The target is a Bacillus core-binding (CB) domain-containing protein, or possibly one domain of it.

Target sequence: MIDLEYILGKAKLDLKNDITFKDMAAEWLDVYSNTDRKKISTVRVRKHEIGHLNTFFGYRKLKDITKKKMYQDAITSLKVDKKLSENTISGIHGTARMIFKRALEQDLIFVDPSVGLLICQKIRKQSKKSKMKK

Starting binder, an 88-residue miniprotein: PSNQETKMEMGGETLIIRLKGDKVTVQVFDRKGKEIYSDEFKLVKSEREARRTVRRAKRRARHVKGSPIMRILFRALFLALLEFGKQQ

The site is mostly helical. The target's Leu4, Ile7, Leu8, Ala11 and Leu15 form a hydrophobic stripe, with acidic Asp14, Asp18, Glu27 and Asp30 beside and beyond it. The binder covers the stripe with its first two strands and second helix, while a loop reaches toward target Asp30. The structures and binding effects described here, however plausible, are computed predictions rather than measurements. Each mutant is built on and compared with the parent, the best design so far.

## Mutant 1: Arg71Tyr

For the Arg71Tyr mutant, predicted binding improves. In the binder's second helix, Arg71 rests against target Leu15 and forms a salt bridge with Glu27. Tyrosine keeps the Leu15 contact and hydrogen-bonds to target Asp18 instead, while binder Met8 and Met10 gain contact with target Lys12. A ring with a polar tip may suit this border between hydrophobic and acidic surface. The change is kept.

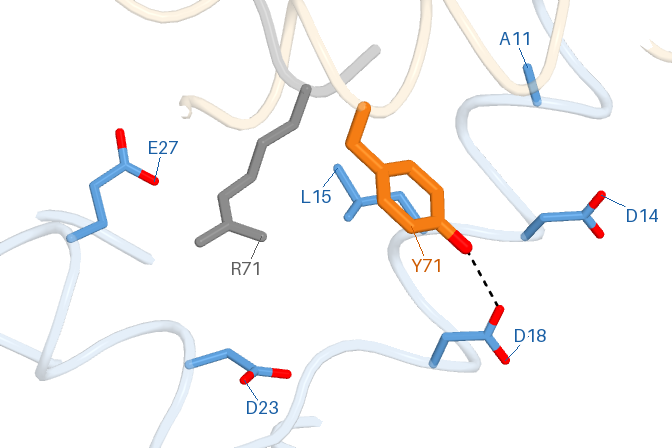
Arg71Tyr, with the old side chain gray, the new one orange, and target residues including Leu15, Asp18 and Glu27 blue. Only one of the repeated predictions is pictured each time, with dashes for its possible hydrogen bonds; a bond that most other predictions lack is treated as absent in the text.

## Mutant 2: Glu83Leu

With Glu83Leu, the binder is predicted to underperform the parent. Glu83, late in the second helix, lies against target Ile2, and leucine reaches both Ile2 and Ile7. Elsewhere, binder Thr6 loses target Glu5 and binder Met10 loses target Lys12. Those losses may outweigh the local hydrophobic gain, and Glu83 stays.

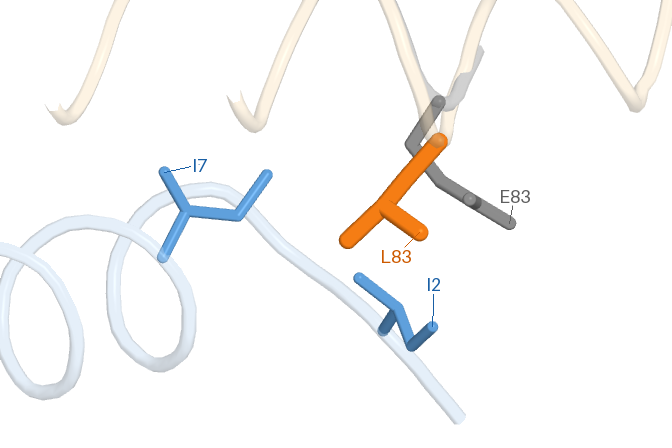
Glu83Leu beside target Ile2 and Ile7.

## Mutant 3: Pro68Phe

With Pro68Phe, the design likely ranks above the parent as a binder. Proline, near the start of the second helix, contacts only target Glu27. Phenylalanine extends across target Leu15, Ile19, Asp23, Met24, Glu27 and Leu108, probably burying a largely hydrophobic patch that proline cannot fill. This mutant becomes the parent.

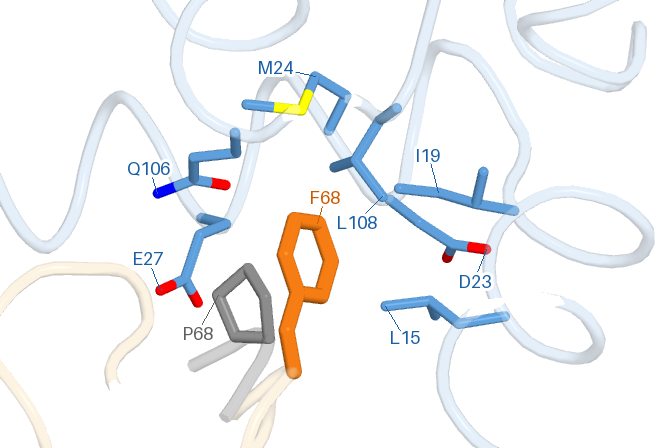
Pro68Phe among target residues including Leu15, Ile19, Met24 and Leu108.

## Mutant 4: Ser2Pro

It would seem that Ser2Pro leaves predicted affinity about where it was. Neither residue makes a lasting target contact from this loop at the binder's N-terminus, which may explain the indifference. Ser2 is retained.

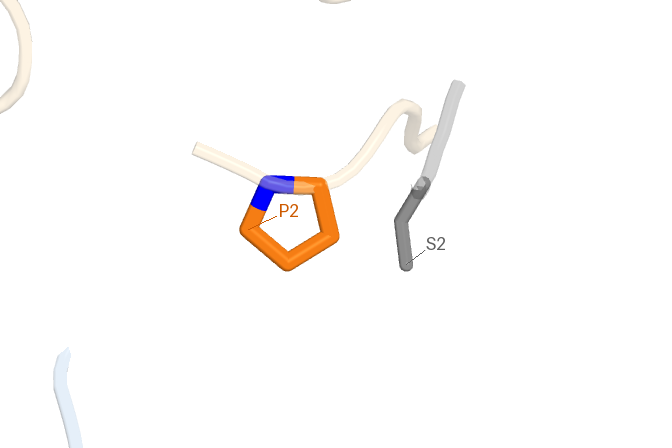
Ser2Pro, with no target residue near enough to draw.

## Mutant 5: Leu19Pro

Modelled binding by the Leu19Pro mutant trails that of the parent. Both side chains touch target Leu4 from the second strand, but binder Gln4 now loses its contacts with target Asp3 and Leu4, including a hydrogen bond to the Leu4 backbone. Proline lacks the amide hydrogen used in strand pairing, so it may distort the sheet that positions Gln4. Leu19 stays.

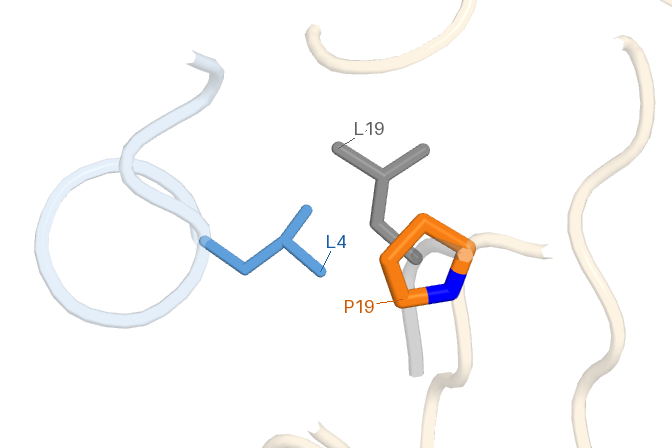
Leu19Pro next to target Leu4.

## Mutant 6: Ile72Leu

For Ile72Leu, computed binding is much the same as the parent's. This second-helix position keeps target Ala11 and Lys12 while trading Leu15 for Leu8. Binder Tyr71 also switches its hydrogen bond from target Asp18 to Glu27. The rearrangements appear to balance, and the change is not adopted.

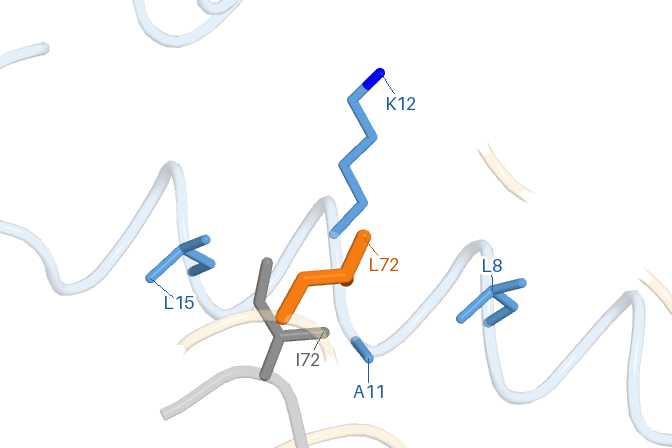
Ile72Leu with target Leu8, Ala11, Lys12 and Leu15.

## Mutant 7: Arg18Pro

The Arg18Pro binder is predicted to underperform the parent by a wide margin. Arg18, in the second strand, only grazes target Leu4, and proline makes no stable contact. As with Leu19Pro, binder Gln4 loses its hold on target Asp3 and Leu4. A residue that hardly meets the target may still support the sheet that does. Arg18 remains.

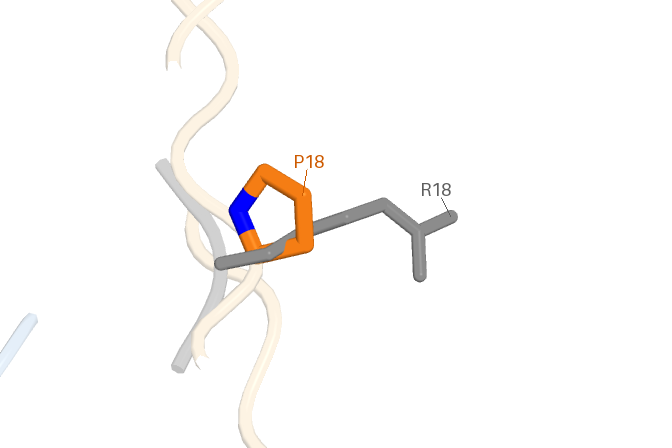
Arg18Pro, with the old binder overlaid on the new pose and no target residue close enough to draw.

## Mutant 8: Phe84Met

With Phe84Met, the binder likely ranks alongside the parent. Phenylalanine, late in the second helix, covers target Asp3, Leu4 and Ile7, whereas methionine meets Ile2. Binder Gln4 and Gln87 gain hydrogen bonds to the target backbone at Ile2 and Met1, respectively, which may compensate. The parent keeps Phe84.

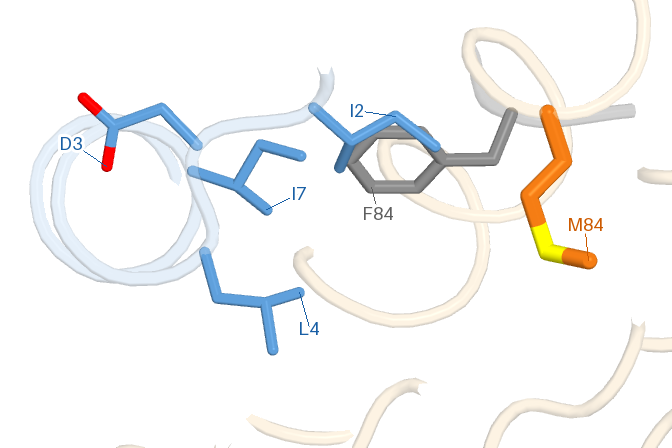
Phe84Met with target Ile2, Asp3, Leu4 and Ile7.

## Mutant 9: Phe68Tyr

Phe68Tyr appears to leave predicted affinity lower. Tyrosine retains target Leu15, Ile19, Met24 and Glu27 and hydrogen-bonds to the Asp23 backbone, but loses Leu108. The new bond may not repay the cost of fitting a hydroxyl into this patch and stripping away its water. Phe68 stays.

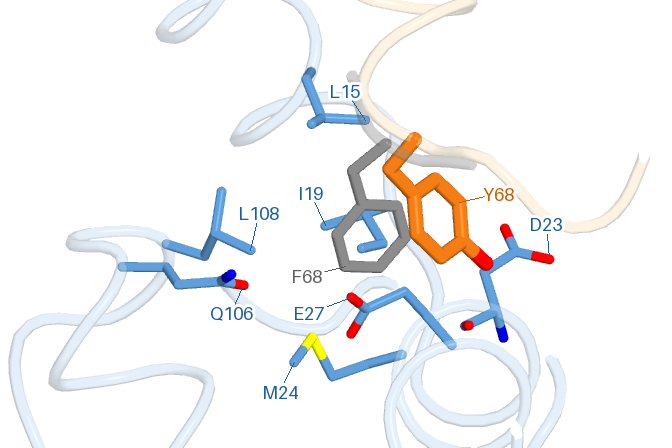
Phe68Tyr among target residues including Ile19, Asp23, Met24 and Leu108.

## Mutant 10: Arg31Lys

Computed binding by the Arg31Lys mutant resembles that of the parent. From a binder loop, arginine brushes target Val31 and Asn34, and lysine only Val31. Swapping one positive residue for another at the periphery probably alters little, and Arg31 is retained.

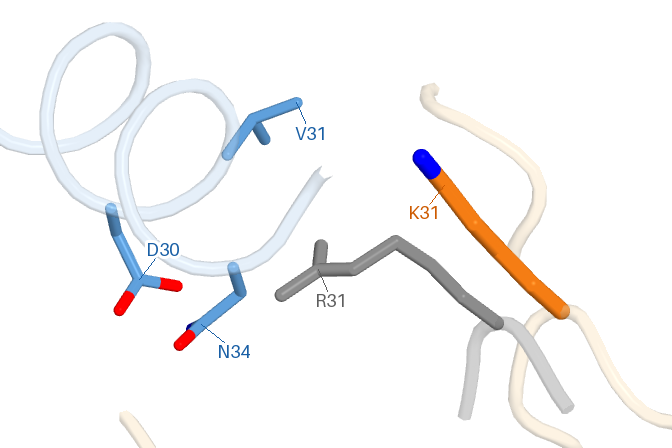
Arg31Lys near target Asp30, Val31 and Asn34.

## Mutant 11: Gln4Met/Phe68Ala

For Gln4Met/Phe68Ala, the interface is predicted to bind worse. In the first strand, methionine still touches target Asp3 and Leu4 but cannot donate glutamine's hydrogen bond. Alanine keeps only target Leu108 from the patch that Phe68 covers, though its backbone hydrogen-bonds to target Gln106. Either loss could matter, and this mutant cannot separate them. Neither change is kept.

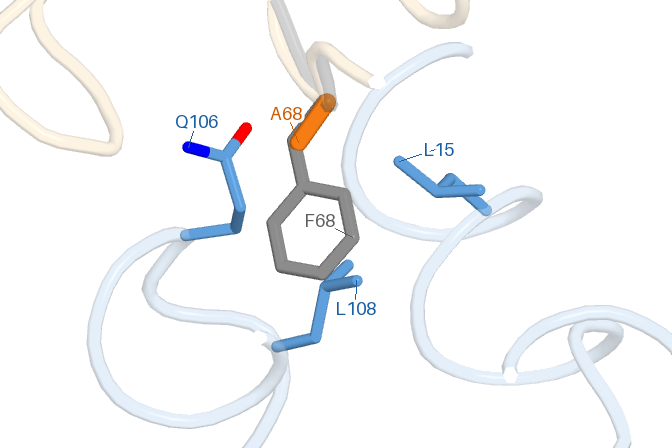
Phe68Ala with target Leu15, Gln106 and Leu108, the old binder overlaid on the new pose.

## Mutant 12: Gly66Lys/Ser67Asn

The Gly66Lys/Ser67Asn binder is predicted to outperform the parent. In the loop before the second helix, Gly66 and Ser67 both skim target Glu27. Asn67 still does, while Lys66 has no persistent partner, so the contacts do not explain the gain. Altered loop flexibility or positive charge near an acidic surface might contribute, but neither change can be credited alone. Both are carried forward.

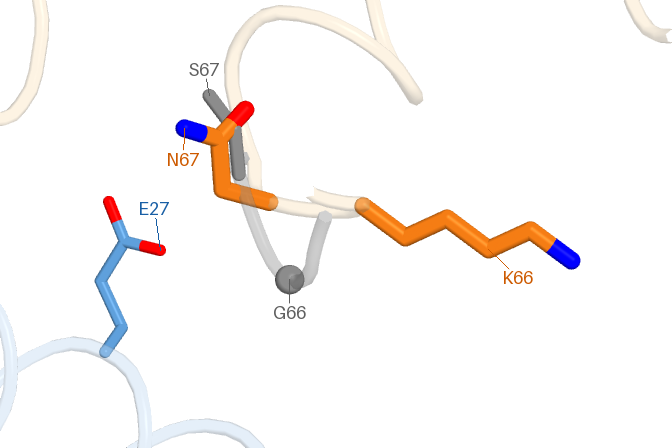
Gly66Lys/Ser67Asn near target Glu27.

## Mutant 13: Lys65Leu

With Lys65Leu, the binder likely ranks far below the parent. Lys65, in the same loop, lies against target Asp30 and forms a salt bridge with it. Leucine cannot pair with the carboxylate and finds no steady alternative, suggesting that the charge pair anchors this end of the interface. Lys65 stays.

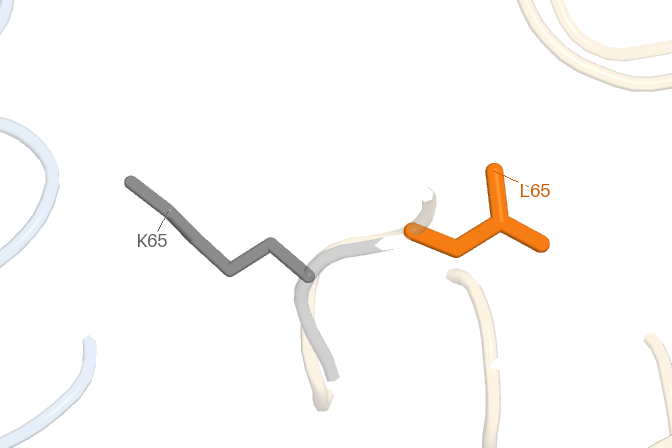
Lys65Leu, with the old binder overlaid on the new pose and no target residue within drawing range.

## Mutant 14: Leu79Val

It would seem that Leu79Val lowers the expected affinity. From the second helix, leucine reaches target Ile7 and Lys10, but valine reaches only Ile7, and binder Glu83 loses its own contact with Ile7. Valine's shorter reach and weaker helix preference are both plausible causes. The change is dropped.

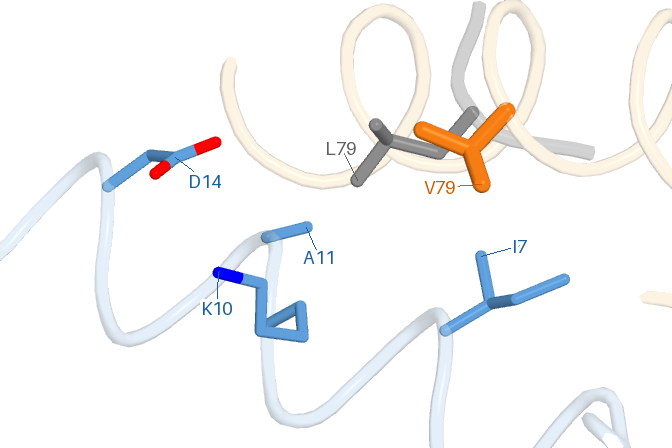
Leu79Val with target Ile7, Lys10, Ala11 and Asp14.

## Mutant 15: Leu79Phe

Predicted binding by the Leu79Phe mutant falls far behind that of the parent. The ring keeps target Ile7 and Lys10 and adds Ala11 and Asp14, while binder Tyr71 loses its packing against target Asp18. More contact need not mean a better fit, since the ring may crowd the helices or shield a charge from water. Together with the valine result, this suggests a leucine-sized space. Leu79 remains.

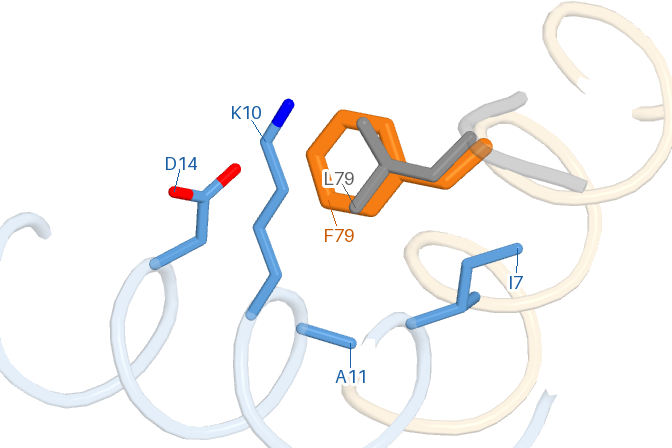
Leu79Phe with target Ile7, Lys10, Ala11 and Asp14.

## Mutant 16: Phe68Leu

For Phe68Leu, modelled binding is about unchanged. Leucine keeps target Leu15, Ile19 and Glu27 but gives up Asp23, Met24, Leu108 and a backbone hydrogen bond to Glu27. A sizeable, wholly nonpolar side chain may therefore be enough, and losing Leu108 is unlikely by itself to explain the tyrosine result. The parent keeps Phe68.

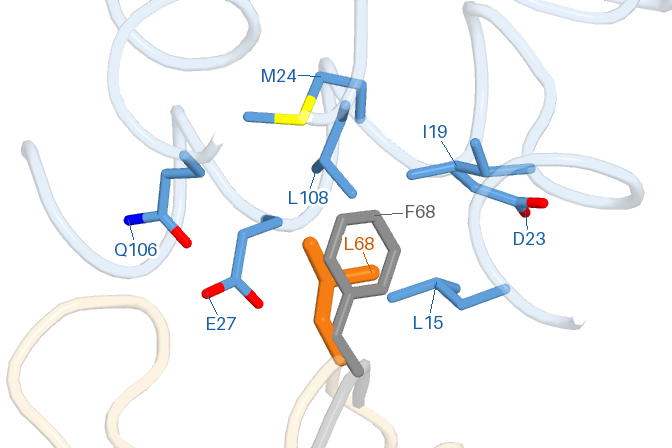
Phe68Leu among target residues including Leu15, Ile19, Glu27 and Leu108.

## The final design

The best design carries Gly66Lys/Ser67Asn/Pro68Phe/Arg71Tyr. It is predicted to bind far better than the starting design, and its interface is modelled with confidence.

Final sequence: PSNQETKMEMGGETLIIRLKGDKVTVQVFDRKGKEIYSDEFKLVKSEREARRTVRRAKRRARHVKKNFIMYILFRALFLALLEFGKQQ

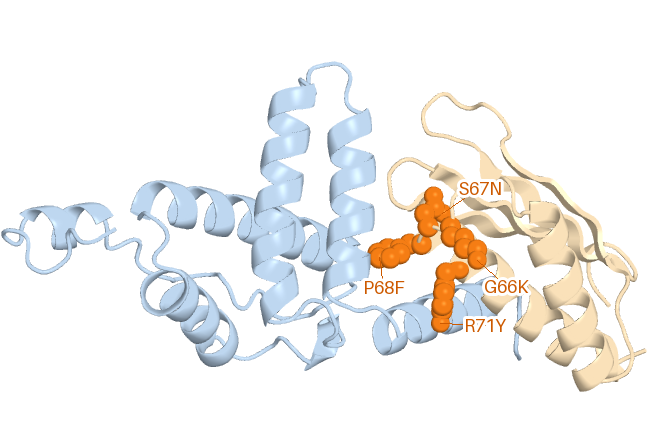
The final complex, with the target pale blue, the binder pale orange and side chains that differ from the start as orange spheres.

## What this target wants

The predictions favor hydrophobic coverage of the target's helical surface, with polar partners for the acidic residues around it. Binder position 68 does best with a substantial nonpolar side chain, phenylalanine or leucine, against target Leu15 and Ile19. Tyrosine is preferred to arginine at binder position 71, lysine at 65 pairs with target Asp30, and leucine at 79 fits against target Ile7 and Lys10. The binder's Lys66 and Asn67 are favored as a pair, for uncertain reasons.

The final model also retains binder Gln4's hydrogen bond to the target Leu4 backbone and binder Arg75's salt bridge to target Asp14, though neither residue is changed alone. Binder position 72 accepts isoleucine or leucine, and 84 phenylalanine or methionine.

In the binder, the predictions argue against proline at strand positions 18 and 19, leucine in place of charged Lys65 or Glu83, a hydroxyl on the ring at 68, and either smaller valine or bulkier phenylalanine at 79.